Designing a helical minibinder against a bacterial MIP18 family-like domain

The chemical problem at this site was how to cover a surface that mixes exposed aromatic and aliphatic side chains with acidic groups and loop backbone. Nonpolar patches generally want a close-fitting cover, while polar groups shielded from water need new hydrogen-bonding partners. The target was a bacterial MIP18 family-like domain-containing protein, and the binder had 85 residues. All structures and binding effects described here were computed, and none was measured.

Target sequence: MTDDIPATDSPATEAPAEAPAAEAAAAPAGTVPDEEILEALKDVVDPELGINVVDLGLIYGIDLADGIATIDMTLTSAACPLTDVIEDQAHSALEGLVKDVKINWVWLPPWGPDKITDEGRDQLRALGFNV

Starting binder: NHHHHSREAERFARRIAHRALFEARLIRYRAENEGLSREEIERYIREYEDMVRYLEEEGLLSPEYEREYVREFREFIRFLRELRQ

The two are predicted to dock like this:
Amino acid sequence: MTDDIPATDSPATEAPAEAPAAEAAAAPAGTVPDEEILEALKDVVDPELGINVVDLGLIYGIDLADGIATIDMTLTSAACPLTDVIEDQAHSALEGLVKDVKINWVWLPPWGPDKITDEGRDQLRALGFNV
Amino acid sequence: NHHHHSREAERFARRIAHRALFEARLIRYRAENEGLSREEIERYIREYEDMVRYLEEEGLLSPEYEREYVREFREFIRFLRELRQ
Repeated sequence: MTDDIPATDSPATEAPAEAPAAEAAAAPAGTVPDEEILEALKDVVDPELGINVVDLGLIYGIDLADGIATIDMTLTSAACPLTDVIEDQAHSALEGLVKDVKINWVWLPPWGPDKITDEGRDQLRALGFNV
Repeated sequence: NHHHHSREAERFARRIAHRALFEARLIRYRAENEGLSREEIERYIREYEDMVRYLEEEGLLSPEYEREYVREFREFIRFLRELRQ
């Protein structure tokens, strides 16, 4: 009897198309592709250059496990005192996309300007850098 | 001691120091892959010595920021001096 009701005049046939409010509460956070995390990280900037960490080539890796995004990130200088600022920006940029964010600061291999994107190079040239 | 616009002066000093440190990384990369002329090396040494003097004499950065930037600039100057030999 129950199988005939869902197959014939099933609320499931009508309900999935028109009940988005109930579905918004159940979205799984652990399936975000790396490309979407990387795009969101373009909101994270070096505050003194005004250029995002992706275009500066500072992202060495992204791993999403159990809704926790672990970002392997470097800085253009090992002594840069900006880690707290960048961590705060990363948490804000990934809010709602992942359950939590962890920045794993890495210094090897050493960063080099060969990691800068074409967009990053254009912005740096506009600031007067020879890249 | 001039404290007029001290917040703006600190932001300016921090920006200049940060950008100079970023440029030092570009210069190091170029030195390792293409080489620098002796004239370039001497110019960069003077410029970065002037940067260290500026930061230490004006005292515009917090002690923690000043210490870290000055340490990095001195290491870069040492790198350039070794290239000169």

Each candidate was made from the best design so far, and its replacements were dropped unless I say they were kept. Binder positions 11 to 30 lay in helix 1, and positions 64 to 72 in helix 3.

1. The first candidate combined F22G, R25Q and Y65K. F22 had nestled among target L49, L56, T76, W111, L124 and F129, R25 had touched target W111 and hydrogen-bonded to the T76 backbone, and Y65 had rested on target P81. For this binder, the set was predicted to hinder binding severely. No reliable complex emerged. Stripping away the F22 ring was the obvious suspect, though the three effects could not be separated.

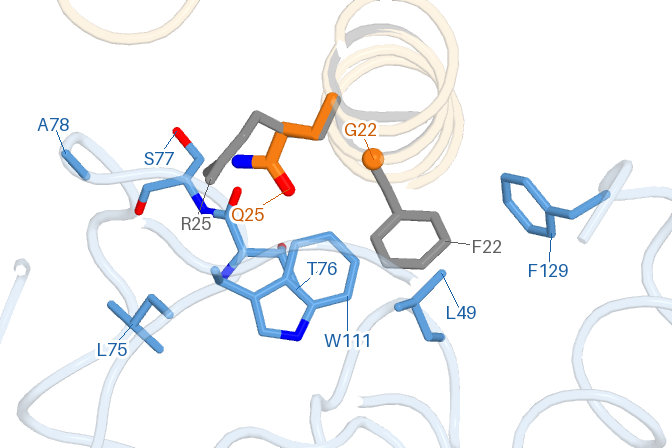
F22G and R25Q, laid onto the earlier pose near target L49, T76, W111 and F129, with old side chains gray, new ones orange and target residues blue. The close-ups each come from a single predicted structure, whose polar contacts are dashed; the discussion ignores those that don't recur across predictions.

2. Y29W changed a tyrosine that lay against target G112, P113 and D114. Introducing it into the binder left the predicted affinity about the same. Tryptophan still covered G112 and P113, though not D114, suggesting that either flat ring suited this glycine-proline surface.

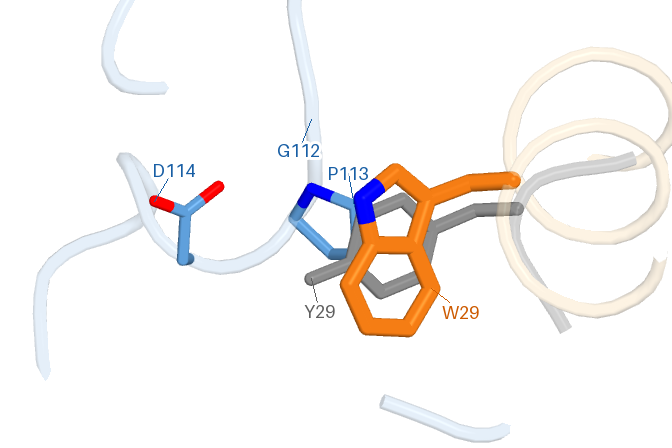
Y29W beside target G112, P113 and D114.

3. E68Q removed the charge from a residue that only grazed target A79. Applied to the best design so far, it was binding-neutral in the prediction. Glutamine sat more firmly against A79, but binder E23 lost touch with target F129 and binder R25 no longer lay against target T76, perhaps cancelling any gain.

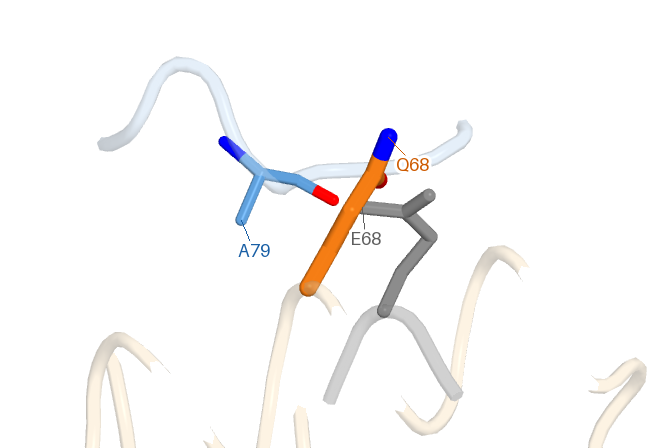
E68Q beside target A79.

4. Next came R19H, R25K and E68D. R19 had touched target F129 and hydrogen-bonded to the E48 backbone, R25 had met target T76 and W111, and E68 had skimmed target A79. For this binder, the trio was predicted to help binding, and all three were kept. H19 retained the arginine's contacts and added target L49, while K25 stayed against T76 and W111 without the backbone hydrogen bond. D68 met A79 and hydrogen-bonded to the target C80 backbone, and binder E64 and E72 reached target P81 and S77, respectively. Shorter side chains may have let both helices settle closer, but no single replacement could claim the credit.

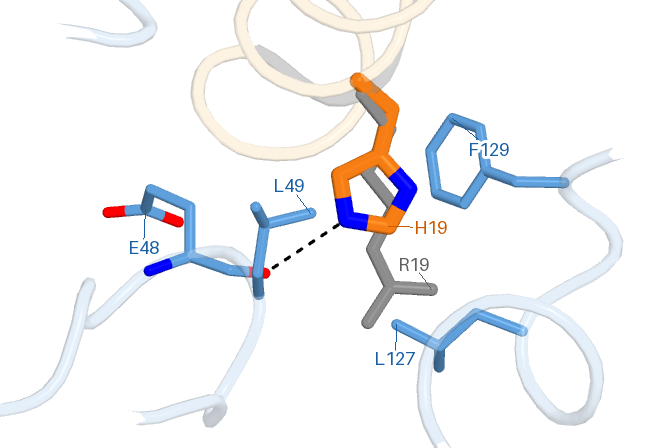
R19H among target E48, L49, L127 and F129.

5. R30Y altered a position with no lasting target contact. Introducing it left the computed affinity essentially unchanged. The tyrosine reached target P113 and hydrogen-bonded to the N130 backbone, while binder Y69 lost target A79. Extra contacts at the rim apparently brought no net benefit.

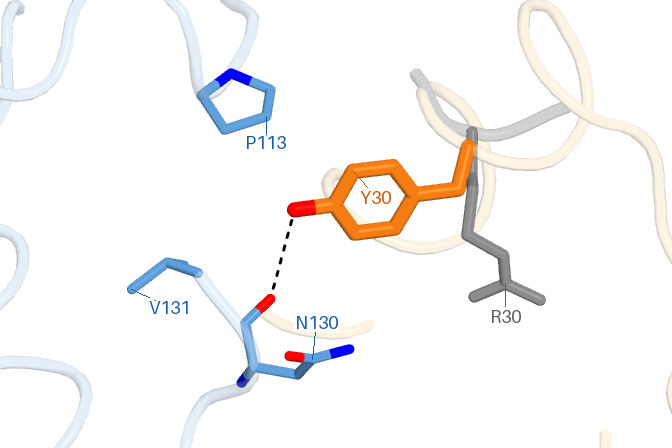
R30Y near target P113, N130 and V131.

6. This candidate carried H18I, L26V and Y69F. H18 had hydrogen-bonded to target D46 and touched E48 and L49, L26 had sat among target W111, P113, F129 and V131, and Y69 had met target A79. Applied to the best design so far, the set strongly disfavored predicted binding. The complex could not be modelled with confidence. Isoleucine cannot offer D46 a side-chain hydrogen bond, and valine has less reach than leucine, so either might have contributed.

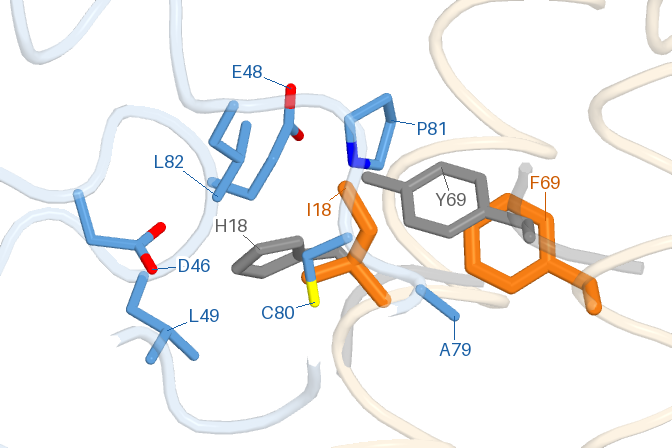
H18I and Y69F, with target D46, E48, L49, A79 and P81.

7. L21M, F22L and R67H came together. L21 had leaned on target S77, F22 had filled the nonpolar patch around target W111 and F129, and R67 had brushed target C80. For this binder, they were predicted to hinder binding. M21 still met S77, but L22 fell short of target L124 and H67 made no stable contact. Poorer filling of the patch was a plausible, unisolated cause.

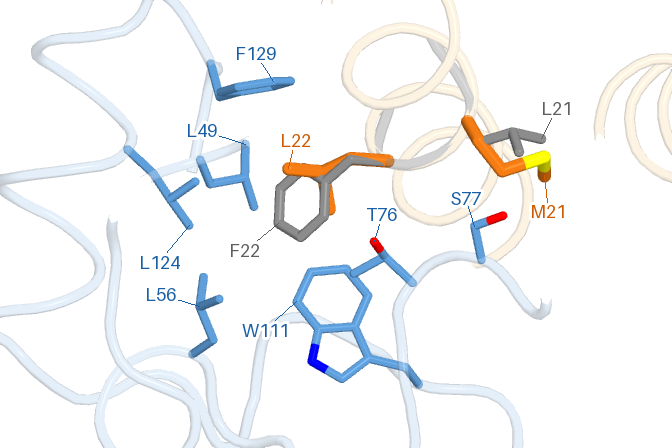
F22L and L21M amid target L49, S77, W111, L124 and F129.

8. H19R and K25R restored the starting arginines, alongside Y29W. H19 had contacted target E48, L49 and F129, K25 target T76 and W111, and Y29 target G112 and P113. Introducing the three sharply lowered the predicted affinity. R19 traded L49 for target L127, R25 regained the T76 backbone hydrogen bond but left W111, and W29 kept the tyrosine's contacts. Binder D68 also lost its bond to target C80. Since Y29W had been neutral earlier, one or both arginines probably fitted badly here.

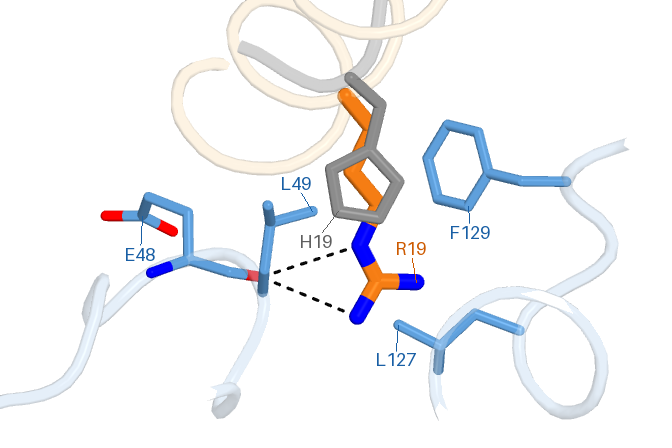
H19R among target E48, L49, L127 and F129.

9. L26R was tried alone, at the leucine surrounded by target W111, P113, F129 and V131. Applied to the best design so far, it was predicted to disfavor binding heavily. No dependable binding arrangement was found. A long, charged side chain presumably could neither fit nor stay hydrated in that nonpolar hollow.

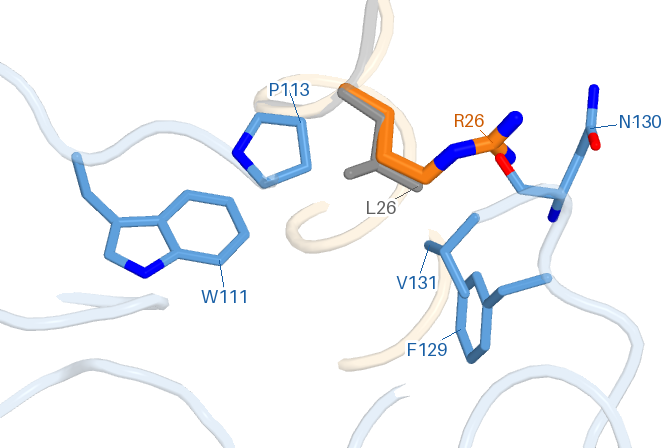
L26R, laid onto the earlier pose among target W111, P113, F129 and V131.

10. Y29W returned on its own, with the tyrosine now resting on target G112 and P113. For this binder, it was predicted to be binding-neutral. Tryptophan covered the same residues, and binder H18 gained a hydrogen bond to target T76. This strengthened the case against the arginines in candidate 8.

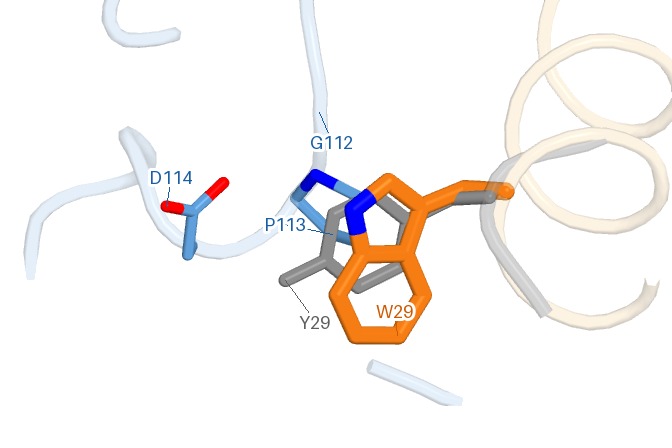
Y29W next to target G112, P113 and D114.

11. The replacements here were R14N, H18Y and E64V. R14 had formed a salt bridge with target E48, H18 had hydrogen-bonded to target D46, and E64 had touched target P81. Introducing them lowered the modelled affinity. Y18 kept the D46 bond, added one to target T76 and reached C80 and L82. However, N14 hardly met E48, V64 left the target, and binder D68 lost its C80 bond. Those losses may have outweighed the tyrosine's wider reach.

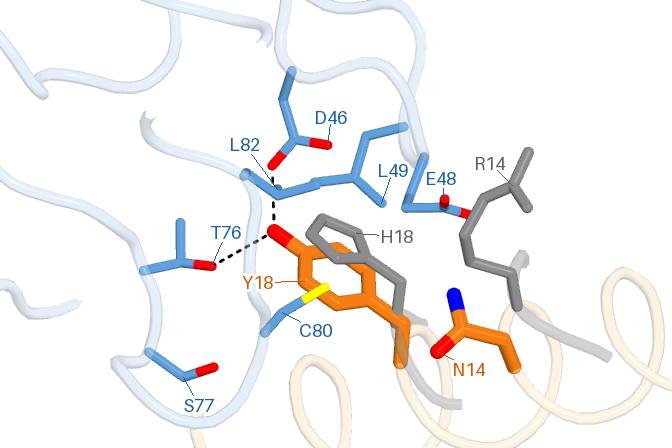
H18Y and R14N near target D46, E48, T76, C80 and L82.

12. H18N, F22L and D68M changed the partner of target D46, the ring beside target W111 and F129, and the aspartate bonded to the target C80 backbone. Applied to the best design so far, they greatly disfavored computed binding. The model gave no trustworthy complex. Methionine could not reproduce the aspartate's hydrogen bond and the other two side chains were smaller, so several anchors may have weakened at once.

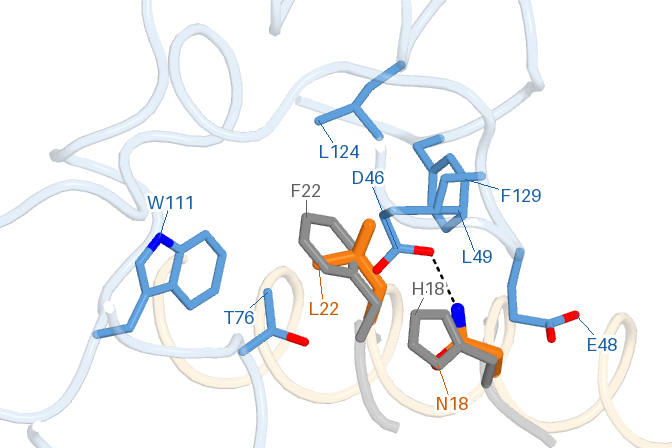
F22L and H18N with target D46, E48, L49, W111 and F129.

13. E72Q replaced a glutamate that hydrogen-bonded to target S77 and the A78 backbone. For this binder, it was predicted to help binding, and it was kept. Q72 held the A78 backbone bond and lay against that residue, releasing S77. The backbone of binder H18 and F22 now hydrogen-bonded to S77, although H18 lost target L49. The neutral amide seemed to let the serine engage helix 1, and may also have been easier to bury than a carboxylate.

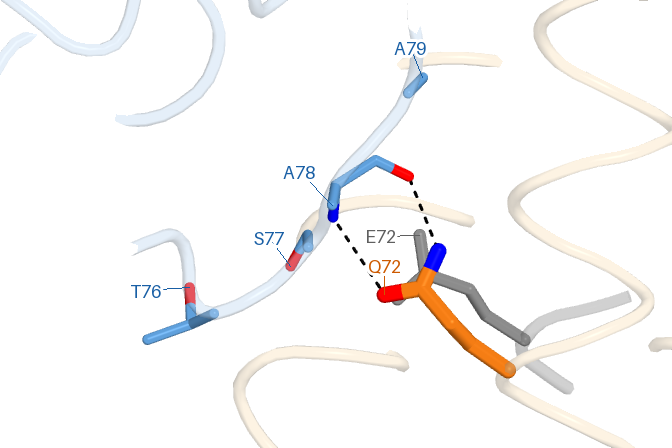
E72Q beside target T76, S77, A78 and A79.

14. This candidate joined H19R, L21A and L26I. H19 had met target E48, L49 and F129, L21 target S77, and L26 target W111, P113, F129 and V131. Introducing the set cut the predicted affinity sharply. R19 kept only F129, A21 merely skimmed T76 and S77, and I26 kept only V131. The helix 1 backbone bonds to S77 also vanished. With contacts thinning at every changed position, blame could not be assigned to one.

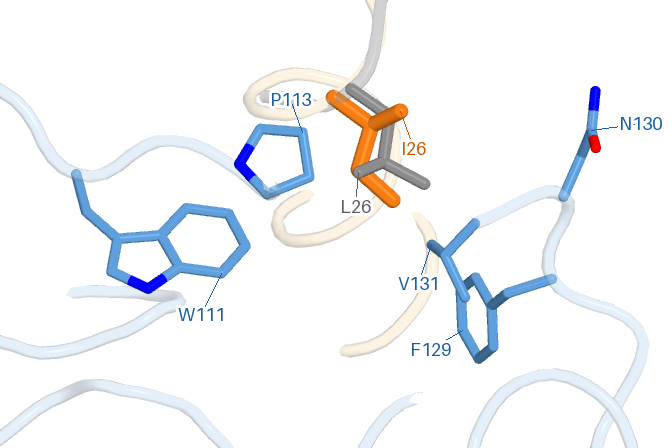
L26I among target W111, P113, F129 and V131.

15. Y29Q changed the ring lying over target G112, P113 and D114. Applied to the best design so far, it strongly disfavored predicted binding. No convincing bound structure resulted. Given that tryptophan had been tolerated, the position probably needed a broad aromatic face, which a flexible amide could not supply.

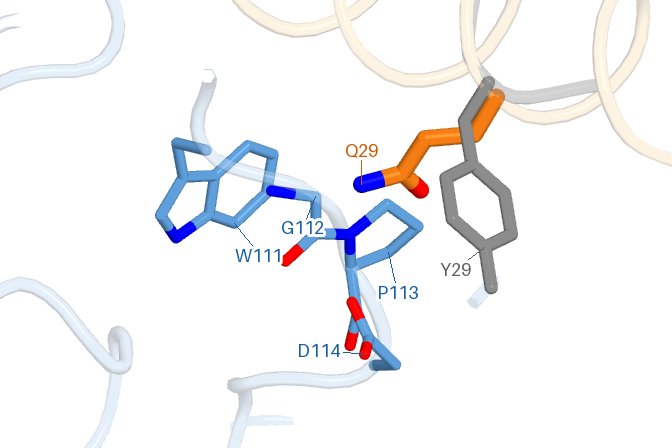
Y29Q, laid onto the earlier pose by target G112, P113 and D114.

16. R11K, R14H and R15E all concerned target E48, which R14 had held in a salt bridge and the other arginines had grazed. For this binder, they were predicted to hinder binding severely. K11 made no lasting contact, H14 turned to target P81, and E15 brought a negative charge up against E48. Trading attraction for repulsion was the likely problem.

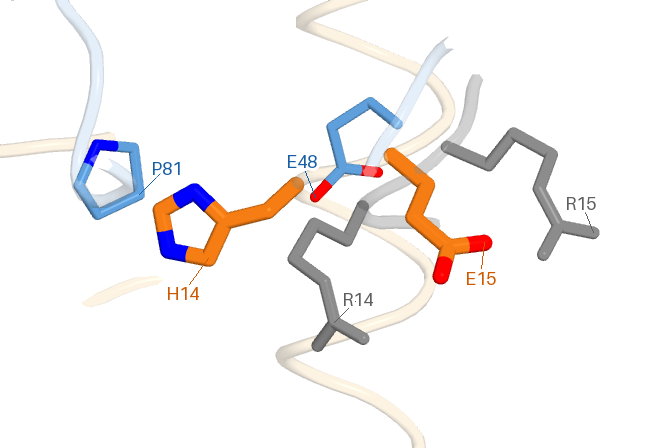
R14H and R15E with target E48 and P81.

17. Next were L21E, E64D and D68N. L21 had touched target S77, E64 target P81, and D68 target A79 and the C80 backbone. Introducing them greatly lowered the expected affinity. E21 hydrogen-bonded to S77 and the A78 backbone, but D64 lost P81, N68 only brushed A79, and binder H18 let go of S77. The new polar bonds apparently could not pay for the loosened grip on this loop.

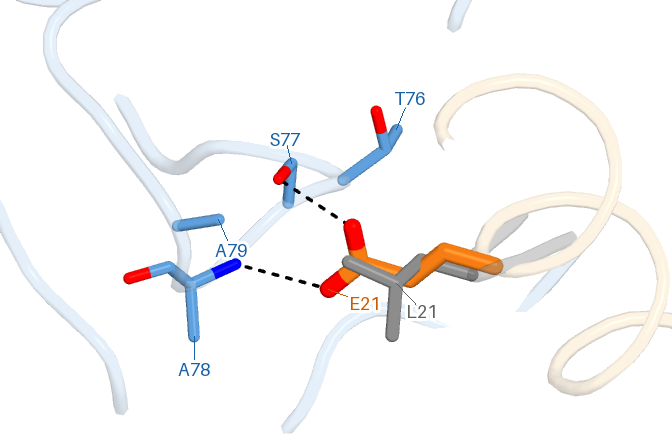
L21E beside target T76, S77, A78 and A79.

18. L21A by itself shortened the leucine resting on target S77. Applied to the best design so far, it was predicted to disfavor binding heavily. Alanine scarcely reached the serine, which lost its bonds to the backbone of binder H18 and F22 and bonded to binder Q72 instead. Leucine's bulk probably helped hold S77 in place, and its loss could have been enough to explain candidate 14.

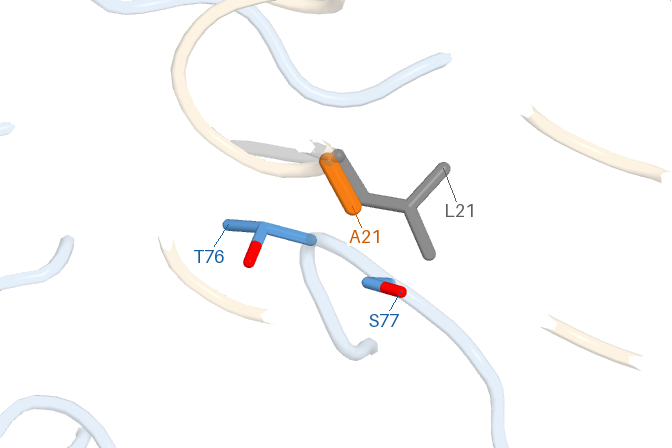
L21A next to target T76 and S77.

19. L26Y put an aromatic ring where leucine had met target W111, P113, F129 and V131. For this binder, it was predicted to hinder binding severely. No credible complex was obtained. Taken with L26R, this suggested a hollow with little room for a larger side chain or a polar tip.

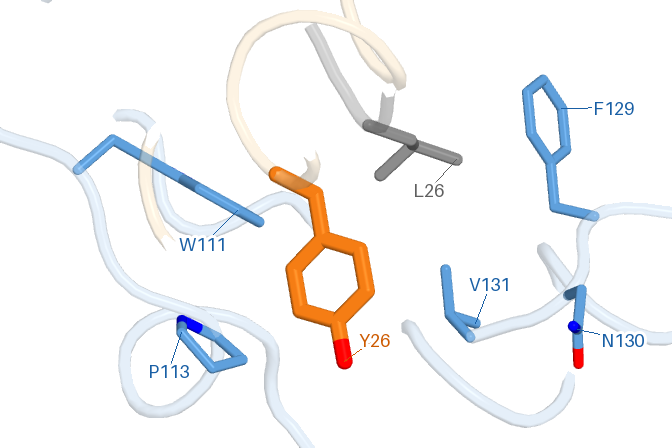
L26Y, laid onto the earlier pose among target W111, P113, F129 and V131.

The best design overall was candidate 13, carrying R19H, R25K, E68D and E72Q. It was predicted to bind far better than the starting binder, with a confidently modelled interface.

Final binder: NHHHHSREAERFARRIAHHALFEAKLIRYRAENEGLSREEIERYIREYEDMVRYLEEEGLLSPEYERDYVRQFREFIRFLRELRQ

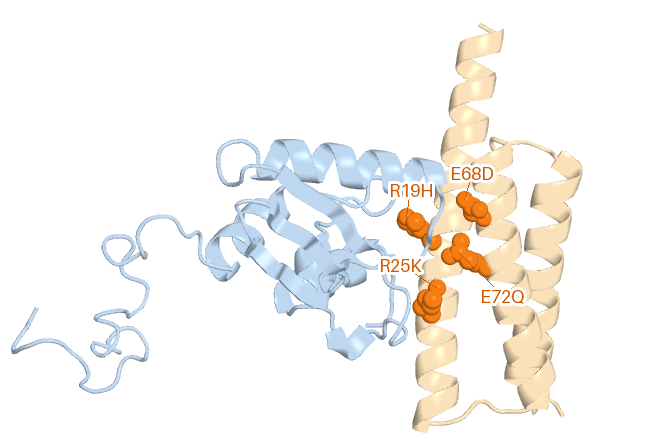
The whole final complex, with the target pale blue, the binder pale orange and side chains that differ from the start as orange spheres.

The predictions favored a closely fitted nonpolar face on binder helix 1. The clearest evidence, from single replacements, supported leucine at 21 against target S77, leucine at 26 between target W111 and F129, and tyrosine or tryptophan at 29 over target G112 and P113. Phenylalanine at 22 filled the central patch, and every candidate that shrank it fared worse, though always with other changes present.

Around that face, the predictions favored R14 paired with target E48, H18 bonded to target D46, and histidine and lysine over arginines at 19 and 25. On helix 3, they favored D68 at the target C80 backbone and neutral Q72 at A78, with E64, Y65 and Y69 lining the same stretch. Of these preferences, only Q72 was established on its own.

The changes to avoid, by these predictions, were trimming position 21 to alanine, putting charge or extra bulk at 26, removing the ring at 29 and, less certainly, placing an acid beside target E48. Added contacts at the rim earned little compared with preserving the fit of the nonpolar face and the target's S77 loop.